User: The target is a LOB domain-containing protein from Prunus, possibly just one domain of it: MENRDQGAAQNHACASCKQQRRKCDETCEMAPYFPASRYSEFQNAHKIFGVSNIQKIMAMAAPDRRQAAAESILTEGNARKNYPVHGCLGIIRGLNAQIQGLERELHIMKQHLELCKEKEELDGKKNQSKEEDLQHDQSDGLNFPSQILPDLARL

The starting minibinder, 81 residues long, is: SIDKISRDILIDLIDLFFILLILNIDDNGDDDELERIIATLDELLKIVGDDDELKEQASQFQDIFKELAELFEIKKEKKKS

Co-folded model of the target and the binder:
């Protein structure tokens, strides 16, 4: 944080004003939501929405929801780089497919574990619970989705 | 099932696309973009509607979405006539 007396964020044009080549003053309604540090993300969103539509979206958002609206605008713009037609929906579809794949893998592993338990009961002692490579996956099948979420949040 | 952070992001996206829908219905804008917005909302609402924690909120979004989509069809019919 630091400070210059004038409020550091106010000394540099916000992403919107920089894109429009305008001076940004302390009355700028876009500055709190689109800081200069996020200019490259704003450029992505600008290509998709245009500055006029971004301004309309921000004006239509309730005051307590404006930060969320700004973030969604930037996320959709970023998503359109990799998914030009569907944007964030393309990312969500990919994540859902990954989740479904992991659920199928978990189901298969549960079935294999059950078969191994039955075989150990029949064999008595052979290869009992020798952590098989087939069961060595604690990081793959049970990962918390937060590792997936950072990608979504960056878009 | 969807975790809490993913739920928040989905809700924020739904809010964004509702605003886009309203802007494009009123603005009489590009029909292809409006159809894409409607398709995106429809799919987002299906994802959220399958989540046990979001069922009530998803139902409210679905009601609003249905009303707005009907307004789009009415405006489209008036343009045609």

Where do they meet?

Model: The binder's first helix lays hydrophobic side chains against target Phe49, Ile57, Met60, Cys88 and Ile92, while its aspartates pair with target Arg65 and Lys56. Its second helix reaches target Leu89 and Arg93. All structures and outcomes here are computed, not measured.

User: In the first round, binder Leu10 rests on target Ile92, and binder Arg36 lies near the like-charged target Arg80. Which way does Leu10Val/Arg36Ser shift affinity?

Model: Downward; predicted affinity drops, and no reliable binding mode emerges. Shortening the leucine may cost more than removing the repulsion gains. The starting design remains the parent, the best design so far, on which the next round builds.

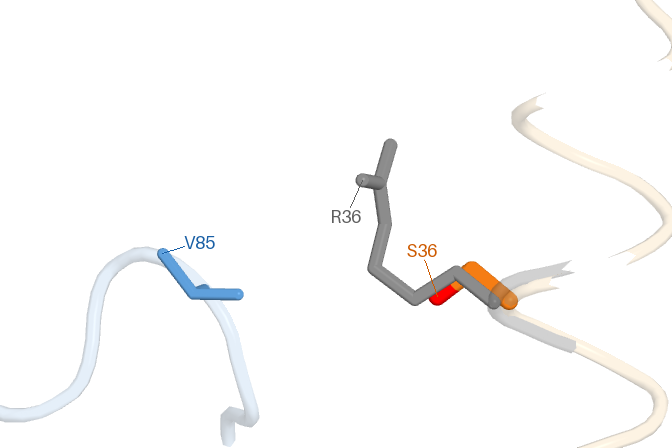
Arg36Ser is overlaid on the parent's pose near target Val85, with the old side chain gray, the new one orange and target residues blue. These views use one predicted model apiece and draw its polar contacts as dashes; some don't hold up in repeat predictions, and the text doesn't count them.

User: Binder Ser6, in the first helix, has no steady partner. Which direction does binding move with Ser6Phe?

Model: Downward, by prediction, so serine stays. The binder's placement becomes uncertain, perhaps because a bulky ring is hard to accommodate here.

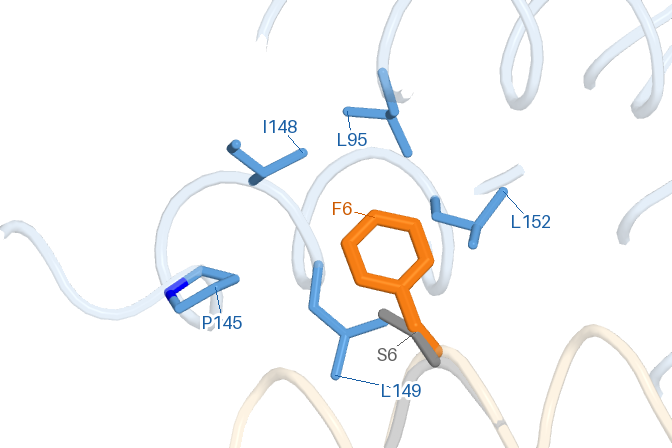
Ser6Phe is overlaid on the parent's pose with target Leu95, Pro145, Ile148, Leu149 and Leu152.

User: Binder Ile22, in the same helix, touches target Met60. Is Ile22Gln worse at binding than the parent?

Model: No, it is predicted to be better and becomes the parent. Glutamine still touches target Met60, so the contacts do not explain the gain. Its polar tip may suit a partly exposed position.

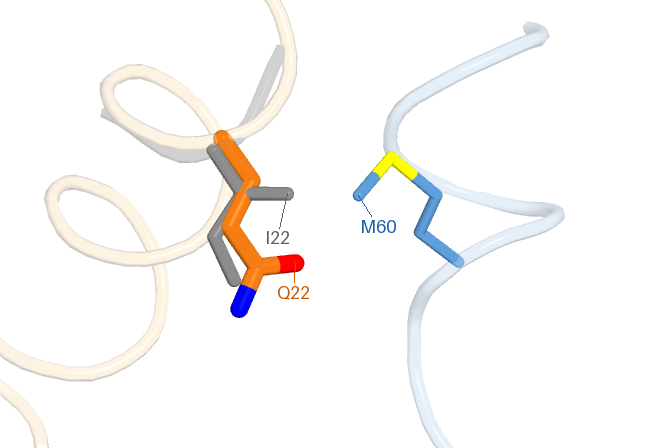
Ile22Gln is shown beside target Met60.

User: Binder Gln22 touches target Met60, while second-helix Glu43 leans on target Leu89 and forms a salt bridge with target Arg93. Should Gln22Met/Glu43Asp be avoided?

Model: Yes, predicted binding drops sharply, with no dependable pose, and the parent stands. Aspartate keeps the charge but is one carbon shorter and may not reach as well, though the methionine could also contribute.

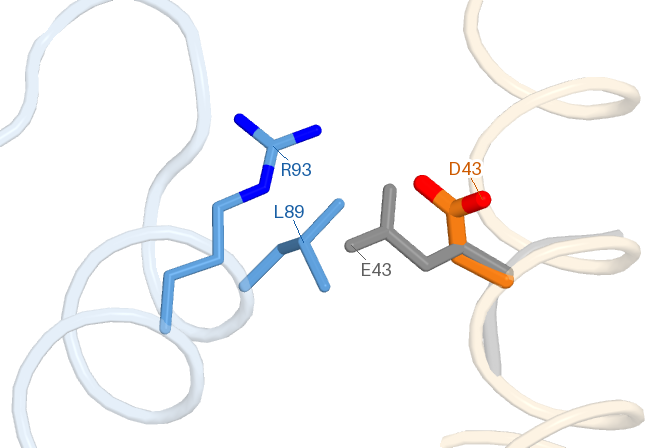
Glu43Asp is overlaid on the parent's pose with target Leu89 and Arg93.

User: Binder Asp12 pairs with target Arg65 and makes a backbone hydrogen bond with target Ser72. Binder Leu13 touches target Cys88, and binder Leu20 meets target Phe49 and Ile57. Predict how Asp12Gln/Leu13Ala/Leu20Asp shifts affinity.

Model: Steeply downward in the prediction, so none is kept. No convincing complex forms. The set removes a salt bridge, trims a hydrophobic side chain and puts a charge against a nonpolar patch, any of which could hurt.

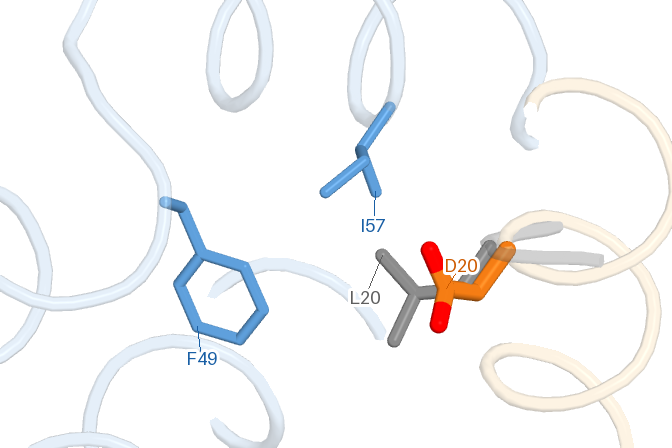
Leu20Asp is overlaid on the parent's pose with target Phe49 and Ile57.

User: Binder Ile2, in a loop, has no lasting contact, and binder Leu20 meets target Phe49 and Ile57. Where does binding move with Ile2Leu/Leu20Tyr?

Model: Upward, as modelled, and both substitutions join the parent. Binder Leu2 still has no partner, while Tyr20 lies against target Phe49. Pairing two aromatic rings is the likelier explanation, although neither substitution appears alone.

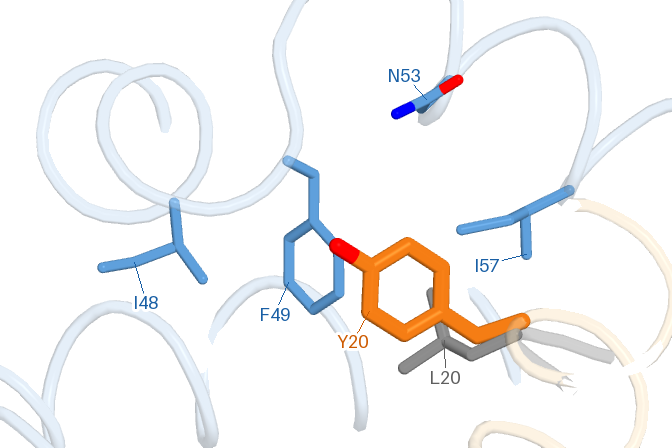
Leu20Tyr is shown with target Ile48, Phe49, Asn53 and Ile57.

User: Binder Asp12 pairs with target Arg65 and touches Ala68; binder Leu23 meets target Asn53, Lys56 and Met60; second-helix Thr40 rests on target Leu89. Does Asp12Asn/Leu23Ile/Thr40Asn bind worse than the parent?

Model: No, it is expected to bind better, and all three carry forward. Binder Asn12 holds target Arg65 through a hydrogen bond, and binder Ile23 trades target Asn53 for Ile57. Binder Asn40 keeps target Leu89 and adds hydrogen bonds to target His86 and the Val85 backbone.

Elsewhere, binder Asn24 bonds to target Asn53 and binder Glu33 pairs with target Arg80, while binder Asp27 loses target Lys56. The added polar contacts plausibly help, but no single substitution can take the credit.

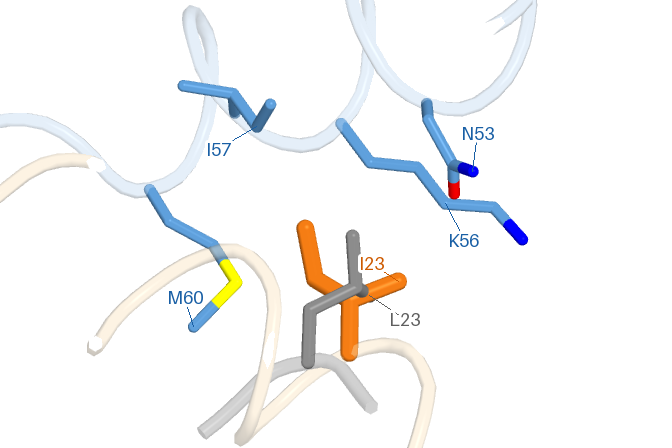
Leu23Ile is shown with target Asn53, Lys56, Ile57 and Met60.

User: Binder Ile9, in the first helix, and Leu68, in the third, lack steady target contacts. Should Ile9Leu/Leu68Val be avoided?

Model: Yes, computed binding drops, and the parent is unchanged. Binder Leu9 reaches target Leu152, and the salt bridge from binder Asp27 returns, but binder Asn24 and Glu33 lose their polar partners. The binder may settle differently, with the new contacts failing to repay those lost.

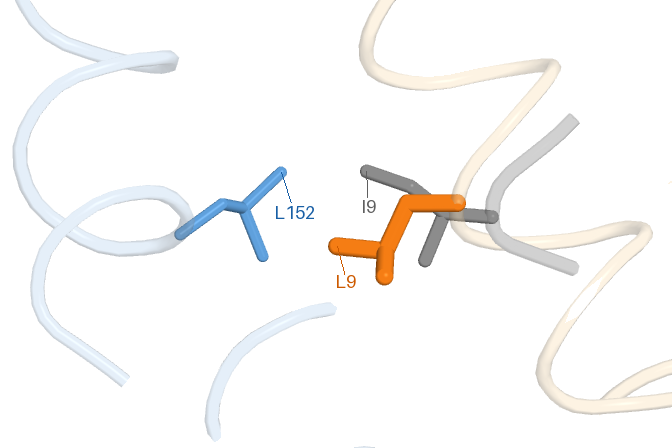
Ile9Leu is shown beside target Leu152.

User: Binder Leu10 touches target Ile92, binder Asn12 bonds to target Arg65, binder Ile23 meets target Lys56, Ile57 and Met60, and second-helix Ile37 grazes target Phe49 and Arg80. How does Leu10Phe/Asn12Arg/Ile23Val/Ile37Asp shift affinity?

Model: Predicted affinity falls a long way, and the set is dropped. With no trustworthy pose, the cause is unclear, though an arginine facing target Arg65 could be repelled, and valine offers less surface for packing.

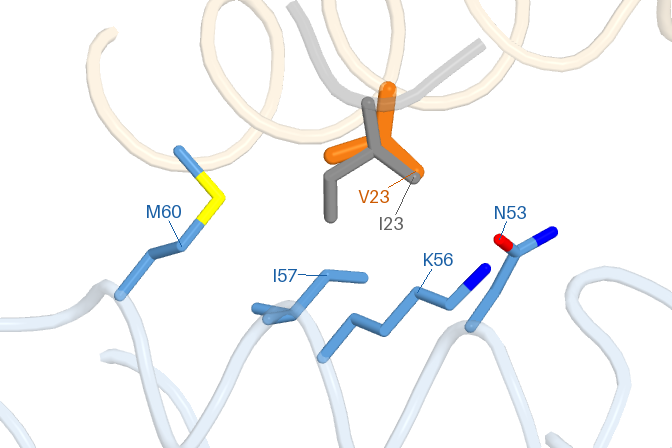
Ile23Val is overlaid on the parent's pose with target Asn53, Lys56, Ile57 and Met60.

User: Binder Ser6 has no steady partner in this parent either. Which way does binding move with Ser6Phe here?

Model: Sharply downward in the prediction, so serine stays. Again the binder finds no clear placement. The same direction in two backgrounds suggests that the ring itself fits poorly.

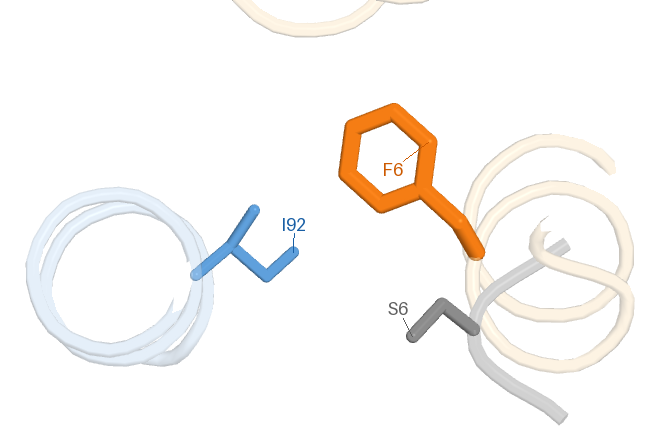
Ser6Phe is overlaid on the parent's pose near target Ile92.

User: Binder Asp15 pairs with target Arg65; binder Leu16 meets target Ile57, Ser72 and Ile73; binder Phe17 touches target Glu76; binder Asn40 engages target Val85, His86 and Leu89. Is Asp15Glu/Leu16Val/Phe17Leu/Asn40Lys worse than the parent?

Model: Yes, it is predicted to be far worse and is set aside. No reliable complex emerges. Lysine probably cannot reproduce asparagine's short-range hydrogen bonds, but four simultaneous substitutions obscure the cause.

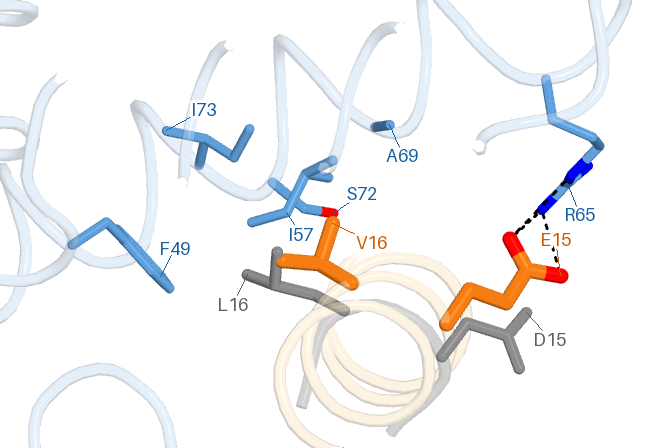
Leu16Val and Asp15Glu are shown with target Phe49, Ile57, Arg65, Ala69, Ser72 and Ile73.

User: Binder Ile19 lies on target Ile57 and Met60, and binder Tyr20 on target Phe49 and Asn53. Should Ile19Lys/Tyr20Ile be avoided?

Model: Yes, modelled binding drops heavily, and the parent stands. The pose is uncertain, but placing a charge on a hydrophobic patch while removing the neighboring aromatic ring probably undermines the central packing.

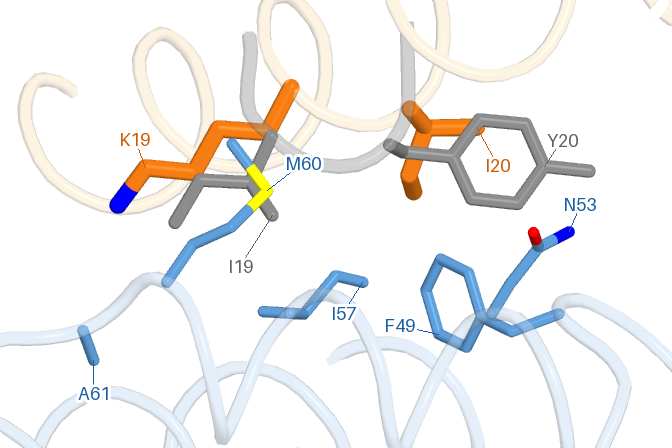
Ile19Lys and Tyr20Ile are shown with target Phe49, Asn53, Ile57, Met60 and Ala61.

User: Binder Asp15 pairs with target Arg65, and binder Leu16 meets target Ile57, Ser72 and Ile73. Binder Arg36 touches target Val85 near Arg80, and the binder's third-helix Ala69 has no partner. Predict the shift with Asp15Glu/Leu16Val/Arg36Glu/Ala69Leu.

Model: Downward; expected affinity drops greatly, and nothing carries forward. Binder Glu15 keeps the salt bridge, Val16 touches target Ile57 and Ala69, and binder Glu36 and Leu69 have no steady partners. Binder Asn24, Glu33 and Asn40 lose their bonds to target Asn53, Arg80 and Val85, respectively. Reversing the charge near target Arg80 looks attractive, but it may unsettle the second helix, although its effect is not isolated.

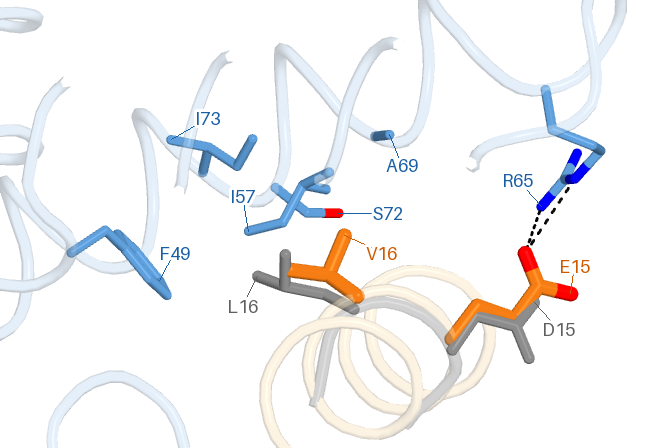
Leu16Val and Asp15Glu are drawn among target Phe49, Ile57, Arg65, Ala69, Ser72 and Ile73.

User: Binder Phe17 touches target Glu76, and binder Asn40 engages target Val85, His86 and Leu89. Which direction does binding move with just Phe17Leu/Asn40Lys?

Model: Far downward, by prediction, so the parent remains. This pair is enough to leave the binder without a credible pose, even with positions 15 and 16 untouched. Losing the ring, the amide's hydrogen bonds or both could explain it.

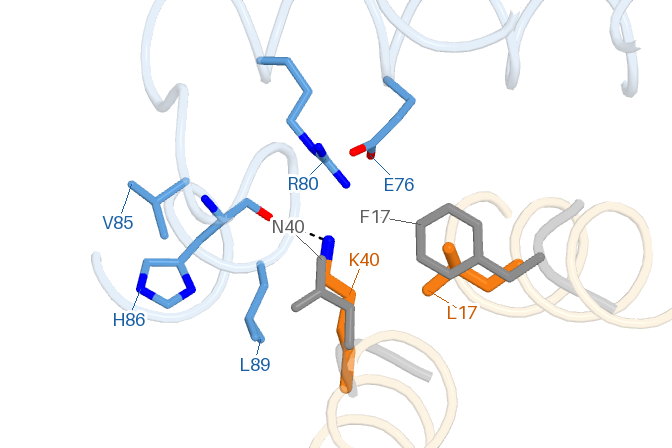
Asn40Lys and Phe17Leu are shown with target Glu76, Arg80, Val85, His86 and Leu89.

User: Binder Leu13 touches target Cys88; binder Leu16 meets target Ile57, Ser72 and Ile73; binder Asp30 sits in a loop without a partner; second-helix Leu44 rests on target Leu89. Is Leu13Met/Leu16Val/Asp30Pro/Leu44Met worse than the parent?

Model: No, its predicted binding is better, and it becomes the parent. Binder Met13 spans target Ser72, Thr75, Glu76 and Cys88, while binder Val16 meets target Ile57 and Ala69. Binder Met44 keeps target Leu89, and binder Pro30 makes no steady contact.

Binder Asp3, Ser6 and Ile9 now reach target Ile99, Ile92 and Cys88, respectively, though binder Asn40 loses its bond to target His86. A flexible methionine beside a smaller valine may let the first helix seat more fully. Valine at binder position 16 is therefore acceptable in this combination.

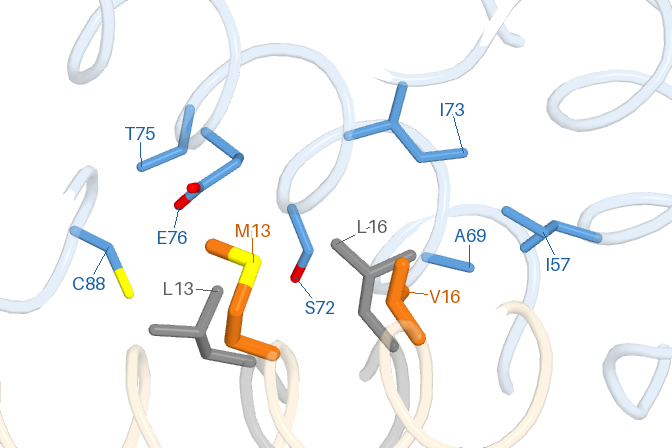
Leu16Val and Leu13Met are shown with target Ile57, Ala69, Ser72, Ile73, Thr75, Glu76 and Cys88.

User: Binder Ile9 touches target Cys88 and Ile92; binder Phe17 meets target Phe49 and Glu76; binder Ile19 covers target Ile57, Met60 and Ala61; binder Asn24 bonds to target Asn53. Should Ile9Leu/Phe17Gln/Ile19Gln/Asn24Arg be avoided?

Model: Yes, computed binding drops, so the parent is retained. Binder Leu9, Gln17 and Arg24 only skim the target, and binder Gln19 keeps target Ile57 and Met60 but loses Ala61. Binder Tyr20 gains a hydrogen bond to the backbone of target Ile48, while binder Glu33 loses its salt bridge. Looser, more polar packing along the first helix is a plausible cause.

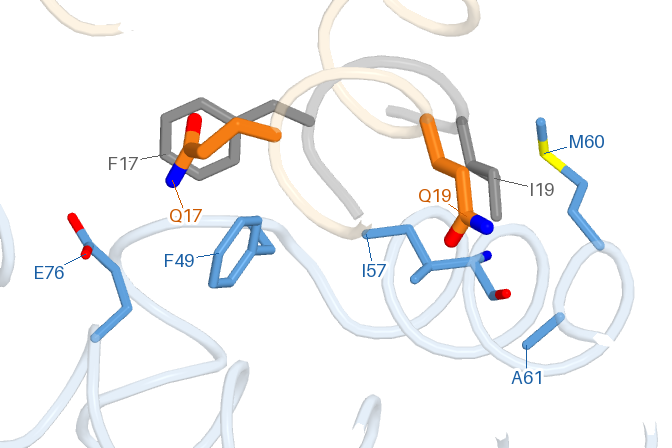
Ile19Gln and Phe17Gln are shown with target Phe49, Ile57, Met60, Ala61 and Glu76.

User: Which design is best overall?

Model: The one carrying Ile2Leu/Asp12Asn/Leu13Met/Leu16Val/Leu20Tyr/Ile22Gln/Leu23Ile/Asp30Pro/Thr40Asn/Leu44Met. It has a confidently modelled interface and is predicted to bind far better than the start.

Its sequence is: SLDKISRDILINMIDVFFIYLQINIDDNGPDDELERIIANLDEMLKIVGDDDELKEQASQFQDIFKELAELFEIKKEKKKS

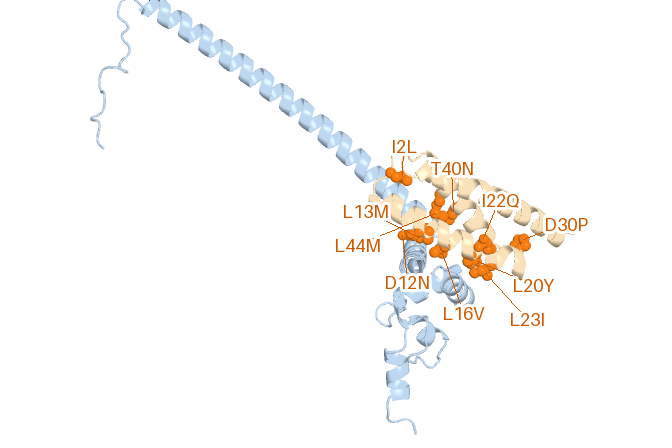
The whole final complex shows the target in pale blue and the binder in pale orange, with side chains that differ from the start as orange spheres.

User: What does this target want from a binder?

Model: The predictions favor a continuous hydrophobic face on the first helix. Binder Ile9 and Leu10 cover target Ile92, and flexible binder Met13 reaches from target Ser72 to Cys88. Aromatic binder Phe17 and Tyr20 meet target Phe49, while branched binder Val16, Ile19 and Ile23 gather around target Ile57 and Met60.

Around that face, they favor matched polar groups: binder Asn12 and Asp15 for target Arg65, binder Asn24 for target Asn53, binder Asn40 for the target's Val85 backbone, and binder Glu33 and Glu43 for target Arg80 and Arg93. Glutamine is preferred to isoleucine at binder position 22.

The clearest thing to avoid is phenylalanine at binder position 6. With less certainty, because these substitutions come in groups, the predictions also disfavor charges at binder positions 19, 20 and 40, arginine facing target Arg65, loss of the ring at binder position 17, and shorter side chains at binder positions 10 and 43.